Biochemist: A phenylalanine sits in a loop beside the helices of this site, on a bacterial ABC transporter domain-containing protein. We start from a 65-residue minibinder.

Target: MPPLLRVEKVTKSFDGFVAVKDFDITVEPGQMACIIGPNGAGKSTTFNLITGHLKPTSGRVFFHDREITGMAPHDVCQMGMGRSFQRTNIFPRLTVFENVQVAVLSHAKQTLNFFTPAKRLLQEETYSLLEDVGLADEAQSVSGTLSYGFQKQLELGIALASDPELLLLDEPTAGMSPQETTNAIDLIGQIARDRGLTLLFTEHDMDVVFSIAEKITVLHQGQVLAVGLPDEVRRNPEVQRVYLGETE

Starting binder: MFEIFEDIHELYEIFMTNGDKKEQIELLRKIIKRLEEIKKSGKFTEDHKFFLKILKKLLDDLENR

The two are predicted to dock like this:
């Protein structure tokens, strides 16, 4: 079968500055793939190029073996590619349930049918999402009062509201303690397995993703430095050098 | 009904990208006005009532930020 996502030699230049150069990645259906690299390596730029939030200077992007290069983000989302941004905006005065419900409502055209009342479908889908992300008991809590960990779970629920086949997560553990990071990665992995979801996520460090990633692409200065299994990437001398240089 | 969904989707996209607050409020008020007009016409369904309730809560949240 062809890869679910295929990115071919994508380059993005900003007034002579090359932010991403000859970027290649493939993601197989059901795969948990990760892009790692230091800050400024181009991770978020690659996500913007894939989702259509930035147009590539050159190269091609394919989803479901269909070229999506330059397609509007709304249309890409409707094809089944969802995205969580590094910082997800929420309605802090609304409940957890209401926040997820708004997200579900915003994608309702994709889920409505003429034989079932929209209210029932939207409420059922909202509750199902809250169960999936472990927030069912917090459904009536005011979102602005959530702990940081619960807020990240809410953001994940919002990202799932489009019912994606491929979910892009932009540094989902940013700002978390080591224990919170472990818990978040375990939850993301569980949701992906339970829903048959394909994942592509970015993180800074290998250790964050070691337990969940099936393939790792290392990005450095806008270019792919290494691709492989977690153990192969961890042992790669060039990868090690990049992270040693970051501390210098 | 589908026109309302397109406007709600547009609103949410602007919100998610931290777009202009005035634009968000304006679009939300447009949607609410359309639902209120449907209410006056006598074609107001339980689904319309449900959407109006949600959208009014969104407007309150946006205006009190």
């Amino acid at each position: 079968m062809p890869p679910l996502l295929r990115v071919e030699k994508v380059t993005k230049s900003f007034d002579g500055f090359v932010a991403v150069k000859d970027f290649d990645i493939t993601v197989e259906p059901g795969q948990m793939a990760c892009i790692i690299g230091p800050n400024g390596a181009g991770k978020s730029t690659t996500f913007n190029l894939i989702t259509g939030h930035l147009k590539p200077t050159s190269g091609r992007v394919f989803f479901h073996d269909r070229e999506i290069t330059g397609m509007a983000p709304h249309d890409v989302c409707q094809m089944g590619m969802g995205r969580s941004f590094q910082r997800t905006n929420i309605f802090p005065r609304l409940t957890v349930f209401e926040n997820v419900q708004v997200a579900v409502l915003s994608h309702a055209k994709q889920t409505l049918n003429f034989f079932t009342p929209a209210k029932r479908l939207l409420q059922e889908e909202t509750y199902s999402l809250l169960e999936d992300v472990g927030l069912a008991d917090e459904a009536q809590s005011v979102s602005g009062t959530l702990s940081y960990g619960f807020q990240k779970q809410l953001e994940l629920g919002i990202a799932l509201a489009s019912d994606p086949e491929l979910l892009l997560l932009d540094e989902p553990t940013a700002g978390m303690s080591p224990q919170e990071t472990t818990n978040a990665i375990d939850l993301i992995g569980q949701i992906a397995r339970d829903r048959g979801l394909t994942l592509l996520f970015t993180e800074h460090d290998m250790d964050v993703v070691f337990s969940i990633a099936e393939k790792i692409t290392v990005l450095h200065q806008g270019q792919v430095l290494a691709v492989g299994l977690p153990d192969e990437v961890r042992r790669n001398p060039e990868v090690q050098r990049v992270y040693l240089g970051e501390t210098e | 009904m589908f026109e309302i969904f397109e406007d709600i989707h547009e609103l949410y996209e602007i919100f998610m990208t931290n777009g202009d607050k005035k634009e968000q409020i304006e679009l939300l008020r447009k949607i609410i006005k359309r639902l209120e007009e449907i209410k006056k016409s006598g074609k107001f369904t339980e689904d319309h009532k449900f959407f109006l309730k949600i959208l009014k809560k969104l407007l309150d949240d946006l205006e009190n930020r």

Structural biologist: That is the target's Phe91, and the binder approaches the site with its first and third helices. Every structure and binding outcome here is computed, not measured.

Biochemist: Tell me whether changing the binder's Thr17 to Gln leaves binding better or worse.

Structural biologist: Better, by prediction, so this becomes the current lead. Neither side chain touches the target steadily here. The binder's Asn64 gains a backbone hydrogen bond to the target's Arg93, but the contacts offer no direct explanation.

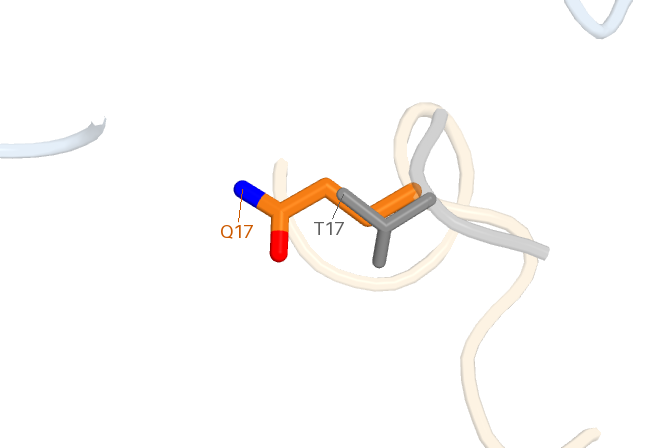
Thr17 to Gln, with the old side chain gray and the new orange; target residues, blue in other close-ups, are too distant to draw. Dashes in these pictures mark polar contacts in a single prediction; the text counts only contacts that most of the models share.

Biochemist: Does Asp47 to Ile, in the binder's third helix, enhance binding?

Structural biologist: No, predicted binding falls. Aspartate hydrogen-bonds to the backbone of the target's Ala118. Isoleucine cannot, and meets the target's Leu112 instead as the binder shifts. That polar anchor probably helps position the helix.

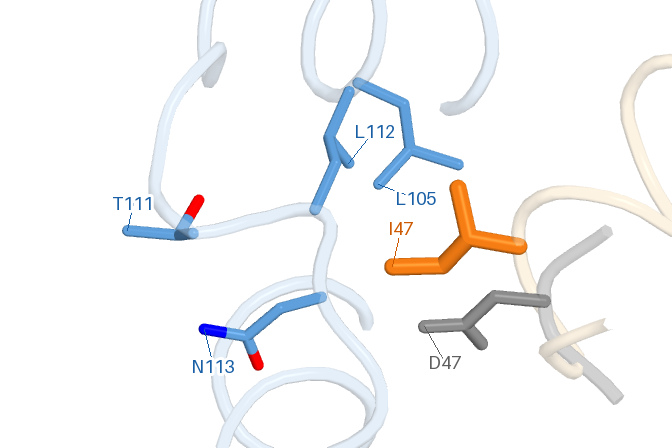
Asp47 to Ile, overlaid on the new pose near target Leu105 and Leu112.

Biochemist: Evaluate Tyr12 to His in the first helix: better, worse or equivalent?

Structural biologist: Far worse in the model. Tyrosine lies against the target's Val102, Ala103 and Ser106, whereas histidine meets its His74 and His107, and the binder moves. The smaller, more polar ring presumably suits that largely nonpolar patch poorly.

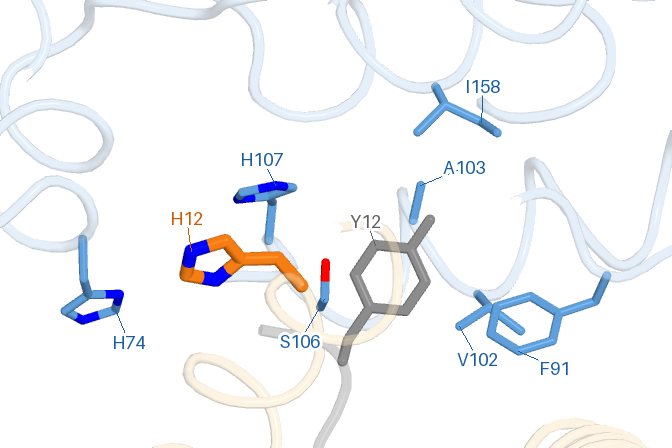
Tyr12 to His, with target His74, Val102, Ala103, Ser106 and His107.

Biochemist: Is binding better or worse with Ile8 to Arg, one turn earlier?

Structural biologist: Much worse, as predicted. Isoleucine rests on the target's Leu105 and Ser106, while arginine reaches its Ala108. The binder slides, pulling its Tyr12 off the target's Val102 and Ala103. A long, charged side chain seems ill-suited here.

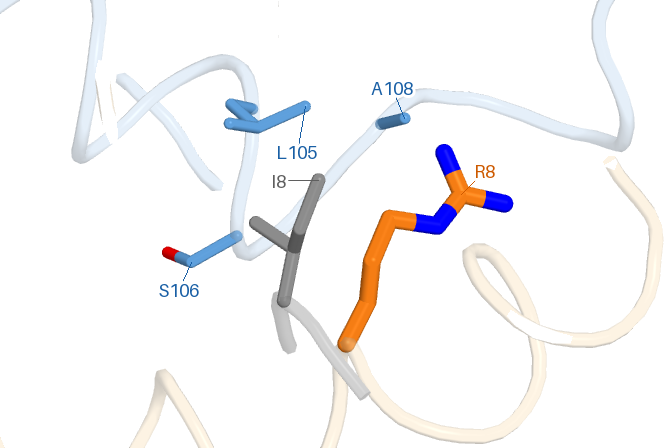
Ile8 to Arg, with target Leu105, Ser106 and Ala108.

Biochemist: Does Glu13 to Arg, also in the first helix, strengthen binding?

Structural biologist: No, modelled binding drops sharply. Glutamate only grazes the target's His74 and His107. Arginine leans on His74, while the binder's Met16 loses the target's Ile158. Reversing the charge near those histidines may be unfavorable, though the contacts don't establish that.

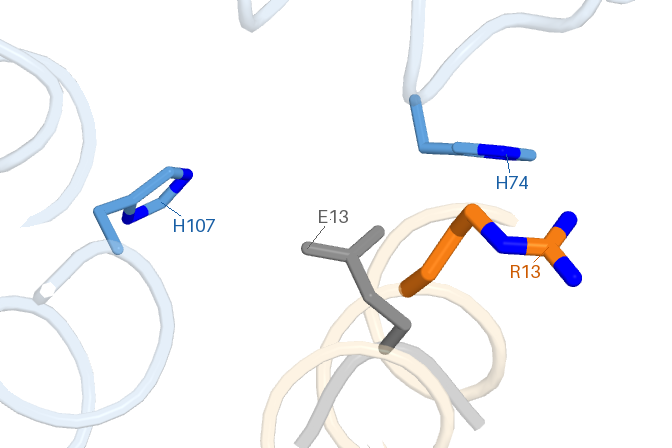
Glu13 to Arg, with target His74 and His107.

Biochemist: How would you rate Ile8 to Tyr?

Structural biologist: A far weaker binder, by prediction. Tyrosine leaves the target's Leu105 and Ser106 for its His74 and Gln78, and the binder repositions. Together with arginine, this suggests little room for a larger side chain.

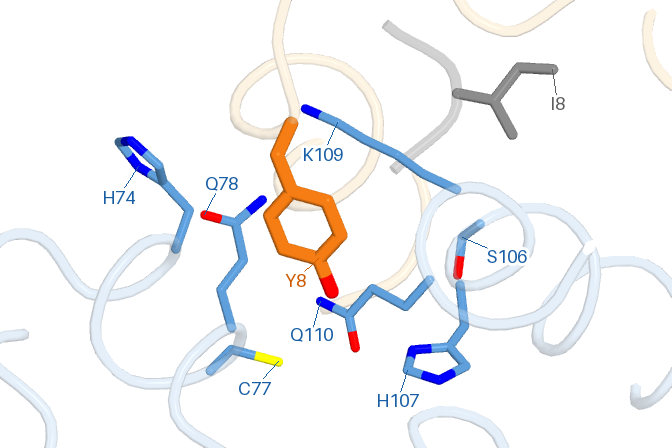
Ile8 to Tyr, overlaid on the new pose near target His74, Gln78 and Ser106.

Biochemist: Tell me whether Ile54 to Ala, in the third helix, helps or hurts.

Structural biologist: It is predicted to hurt greatly. Isoleucine fits against the target's Gln101 and Leu105, and alanine's methyl group probably leaves a gap. The variant has no reliable placement on the target, so its contacts are unknown.

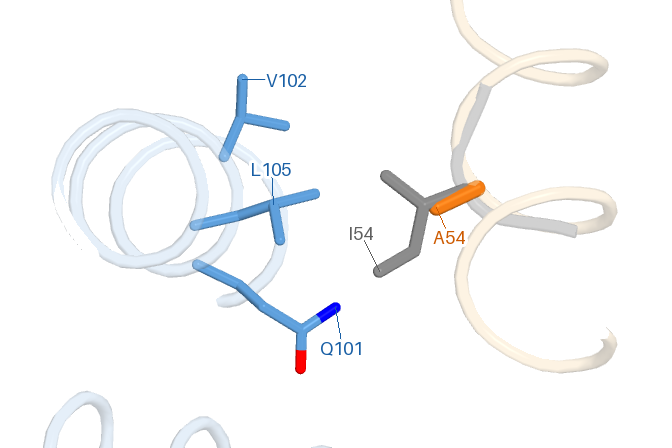
Ile54 to Ala, laid onto the earlier pose beside target Gln101, Val102 and Leu105.

Biochemist: Does Leu58 to Ile, a turn further along, improve binding?

Structural biologist: No, computed binding is much weaker. Leucine bridges the target's Phe91 and Val102. Isoleucine keeps Phe91 but trades Val102 for Leu94 as the binder shifts. These side chains are isomers, so shape is the likely cause.

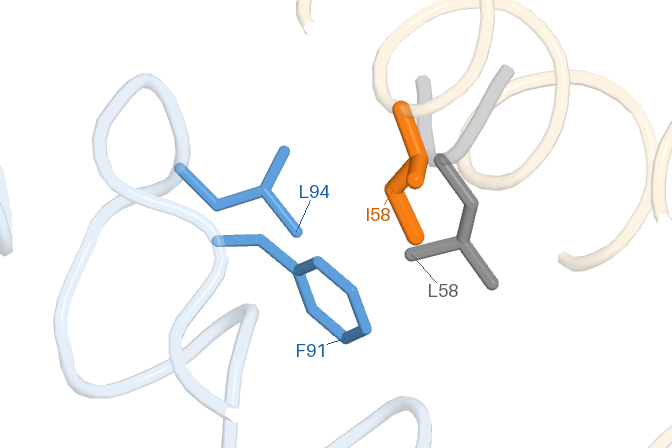
Leu58 to Ile, overlaid on the new pose beside target Phe91 and Leu94.

Biochemist: Assess His9 to Gln, in the first helix.

Structural biologist: A worse binder in the model. Like histidine, glutamine touches the target's His74 and hydrogen-bonds to its Ser106 backbone, so local contacts don't explain the decline. Further away, the binder's Phe15 loses its backbone hydrogen bond to the target's Asn89.

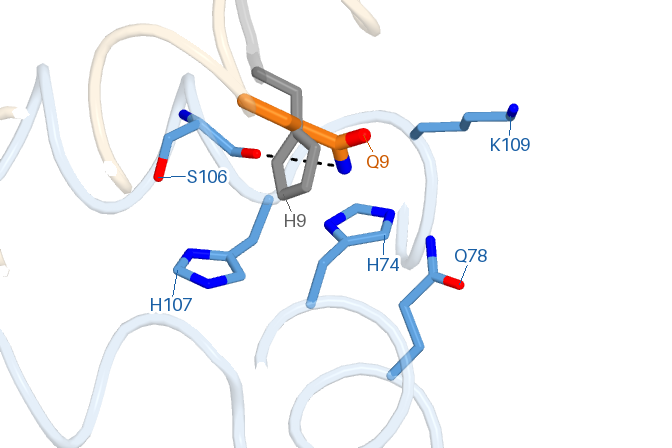
His9 to Gln, with target His74 and Ser106.

Biochemist: Does Phe15 to Val, late in that helix, leave binding better or worse?

Structural biologist: Far worse, the prediction says. Phenylalanine spreads across the target's Asn89, Ile90 and Phe91. Valine keeps the backbone hydrogen bond to Asn89 but nestles only against Phe91, apparently too small to cover the loop.

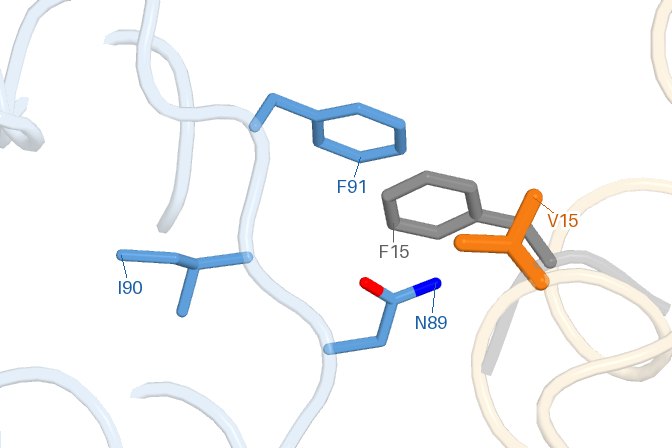
Phe15 to Val, with target Asn89, Ile90 and Phe91.

Biochemist: Does Phe15 to Asn enhance binding?

Structural biologist: No, it reduces predicted binding. Asparagine adds a hydrogen bond to the backbone of the target's Asn89 and still touches Phe91, but misses Ile90. That bond may explain why it loses less than valine, though neither replaces the ring's broad coverage.

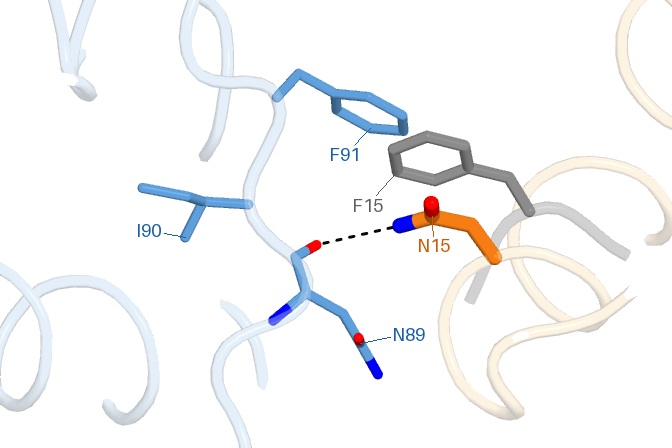
Phe15 to Asn, with target Asn89, Ile90 and Phe91.

Biochemist: Evaluate Phe5 to Leu, early in the first helix.

Structural biologist: A better binder by prediction, and it joins Gln17 in the current lead. Phenylalanine touches the target's Leu105 and Leu112. Leucine keeps Leu112 and swaps Leu105 for Lys109, whose hydrocarbon stem can suit a nonpolar partner. The binder's Tyr12 also gains the target's Ile158, so the smaller residue may let the helix settle.

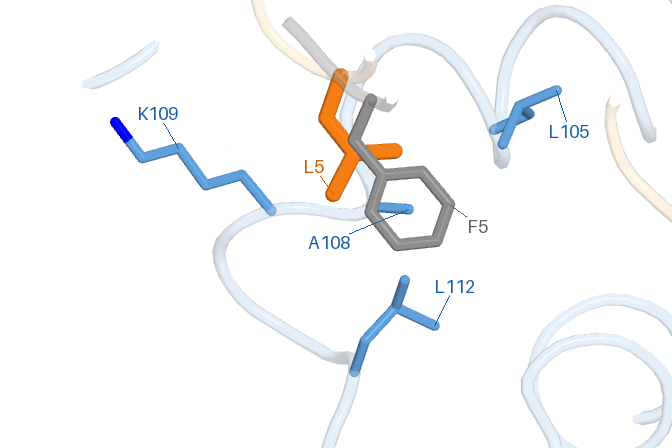
Phe5 to Leu, with target Leu105, Lys109 and Leu112.

Biochemist: Tell me whether Leu58 to Glu is better or worse than that lead.

Structural biologist: Far worse, as modelled, with no dependable bound arrangement. Putting a carboxylate where leucine meets the target's Phe91 and Val102 would probably bury an unpaired charge.

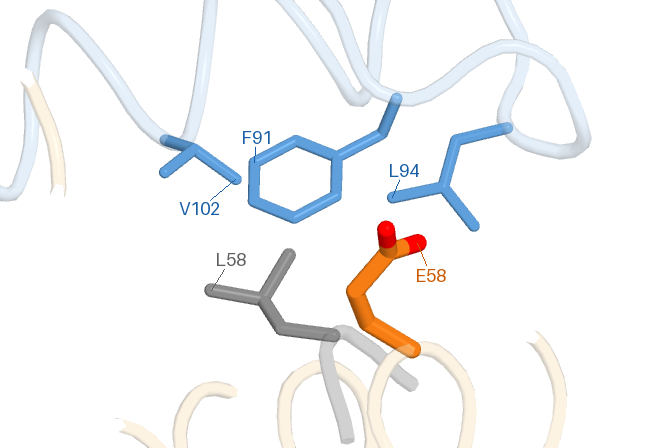
Leu58 to Glu, laid onto the earlier pose beside target Phe91, Leu94 and Val102.

Biochemist: Does His9 to Tyr strengthen binding?

Structural biologist: No, it is expected to weaken binding greatly. In the current lead, histidine touches the target's His74 and hydrogen-bonds to both backbone and side chain of its Ser106. Tyrosine rests against Gln78 and Ser106 without those bonds. With the glutamine result, this suggests that histidine's particular shape matters alongside its bonding.

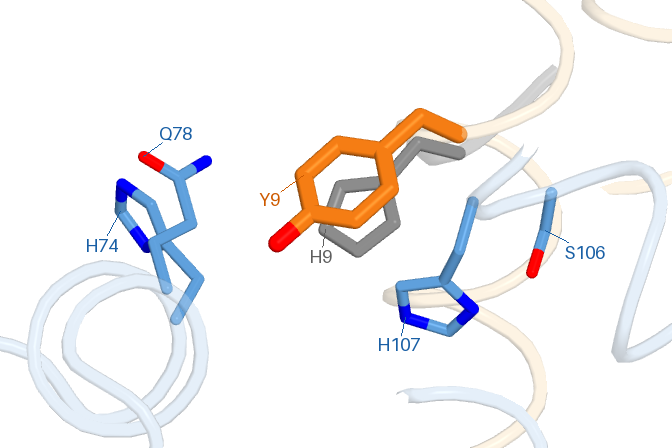
His9 to Tyr, with target His74, Gln78 and Ser106.

Biochemist: What is the verdict on Gly19 to Asp, in the loop after the first helix?

Structural biologist: Far worse predicted binding. Neither residue has a lasting target contact, yet the binder's Phe2 and Leu5 lose the target's Lys109. Perhaps the turn needs backbone angles that glycine adopts more easily, but the contacts can't tell us.

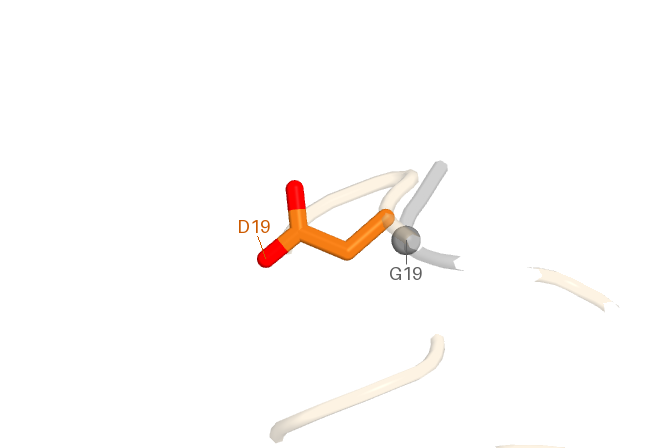
Gly19 to Asp, with no target residue near enough to draw.

Biochemist: Is binding better or worse with Leu58 to Val?

Structural biologist: Neither; predicted binding is about equal, and the current lead keeps leucine. Valine preserves the contacts with the target's Phe91 and Val102. It branches near the backbone just as isoleucine does, so branching alone cannot explain isoleucine's result.

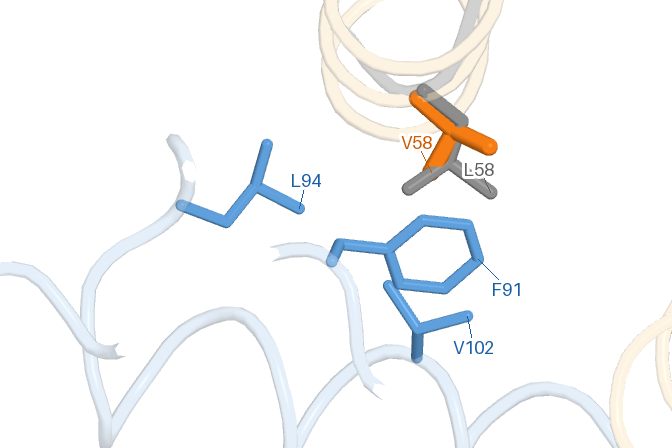
Leu58 to Val, with target Phe91, Leu94 and Val102.

Biochemist: Does Tyr12 to His enhance binding with Leu5 now present?

Structural biologist: No, computed binding again falls steeply. Histidine gives up the target's Val102, Ala103, Ser106 and Ile158 for His107, and the binder is displaced. Tyrosine appears to anchor the helix in both backgrounds.

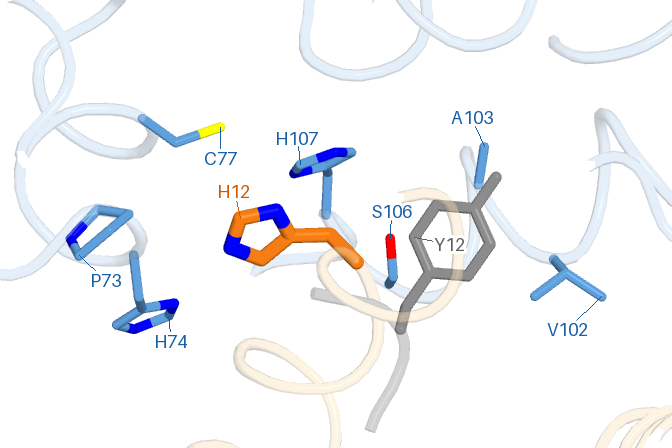
Tyr12 to His, with target Val102, Ala103, Ser106 and His107.

Biochemist: Which design is best overall?

Structural biologist: The one carrying Thr17 to Gln and Phe5 to Leu, predicted to bind far better than the start, with a confidently modelled interface. In this structure its Gln17 hydrogen-bonds to the target's His53, a contact not seen when that change first appears.

Final binder: MFEILEDIHELYEIFMQNGDKKEQIELLRKIIKRLEEIKKSGKFTEDHKFFLKILKKLLDDLENR

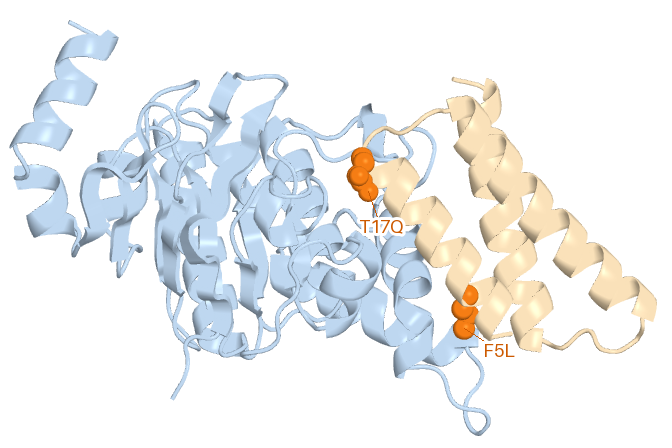
The final complex, with the target pale blue, the binder pale orange and the changed side chains as orange spheres.

Biochemist: So what does this target want from a binder?

Structural biologist: The predictions favor closely fitted nonpolar side chains along the target's Val102 and Leu105 and its Phe91 loop. On the binder, that means large aromatics at Tyr12 and Phe15, isoleucine at 8 and 54, and leucine or valine at 58. They also favor Leu5 against the target's Lys109 and Leu112, and polar anchors from the binder's His9 to the target's Ser106 and from its Asp47 to the target's Ala118 backbone. Gln17, Glu13 and Gly19 are preferred for less clear reasons.

They argue against enlarging binder position 8, shrinking 12, 15 or 54, putting arginine at 13, or placing glutamate or isoleucine at 58.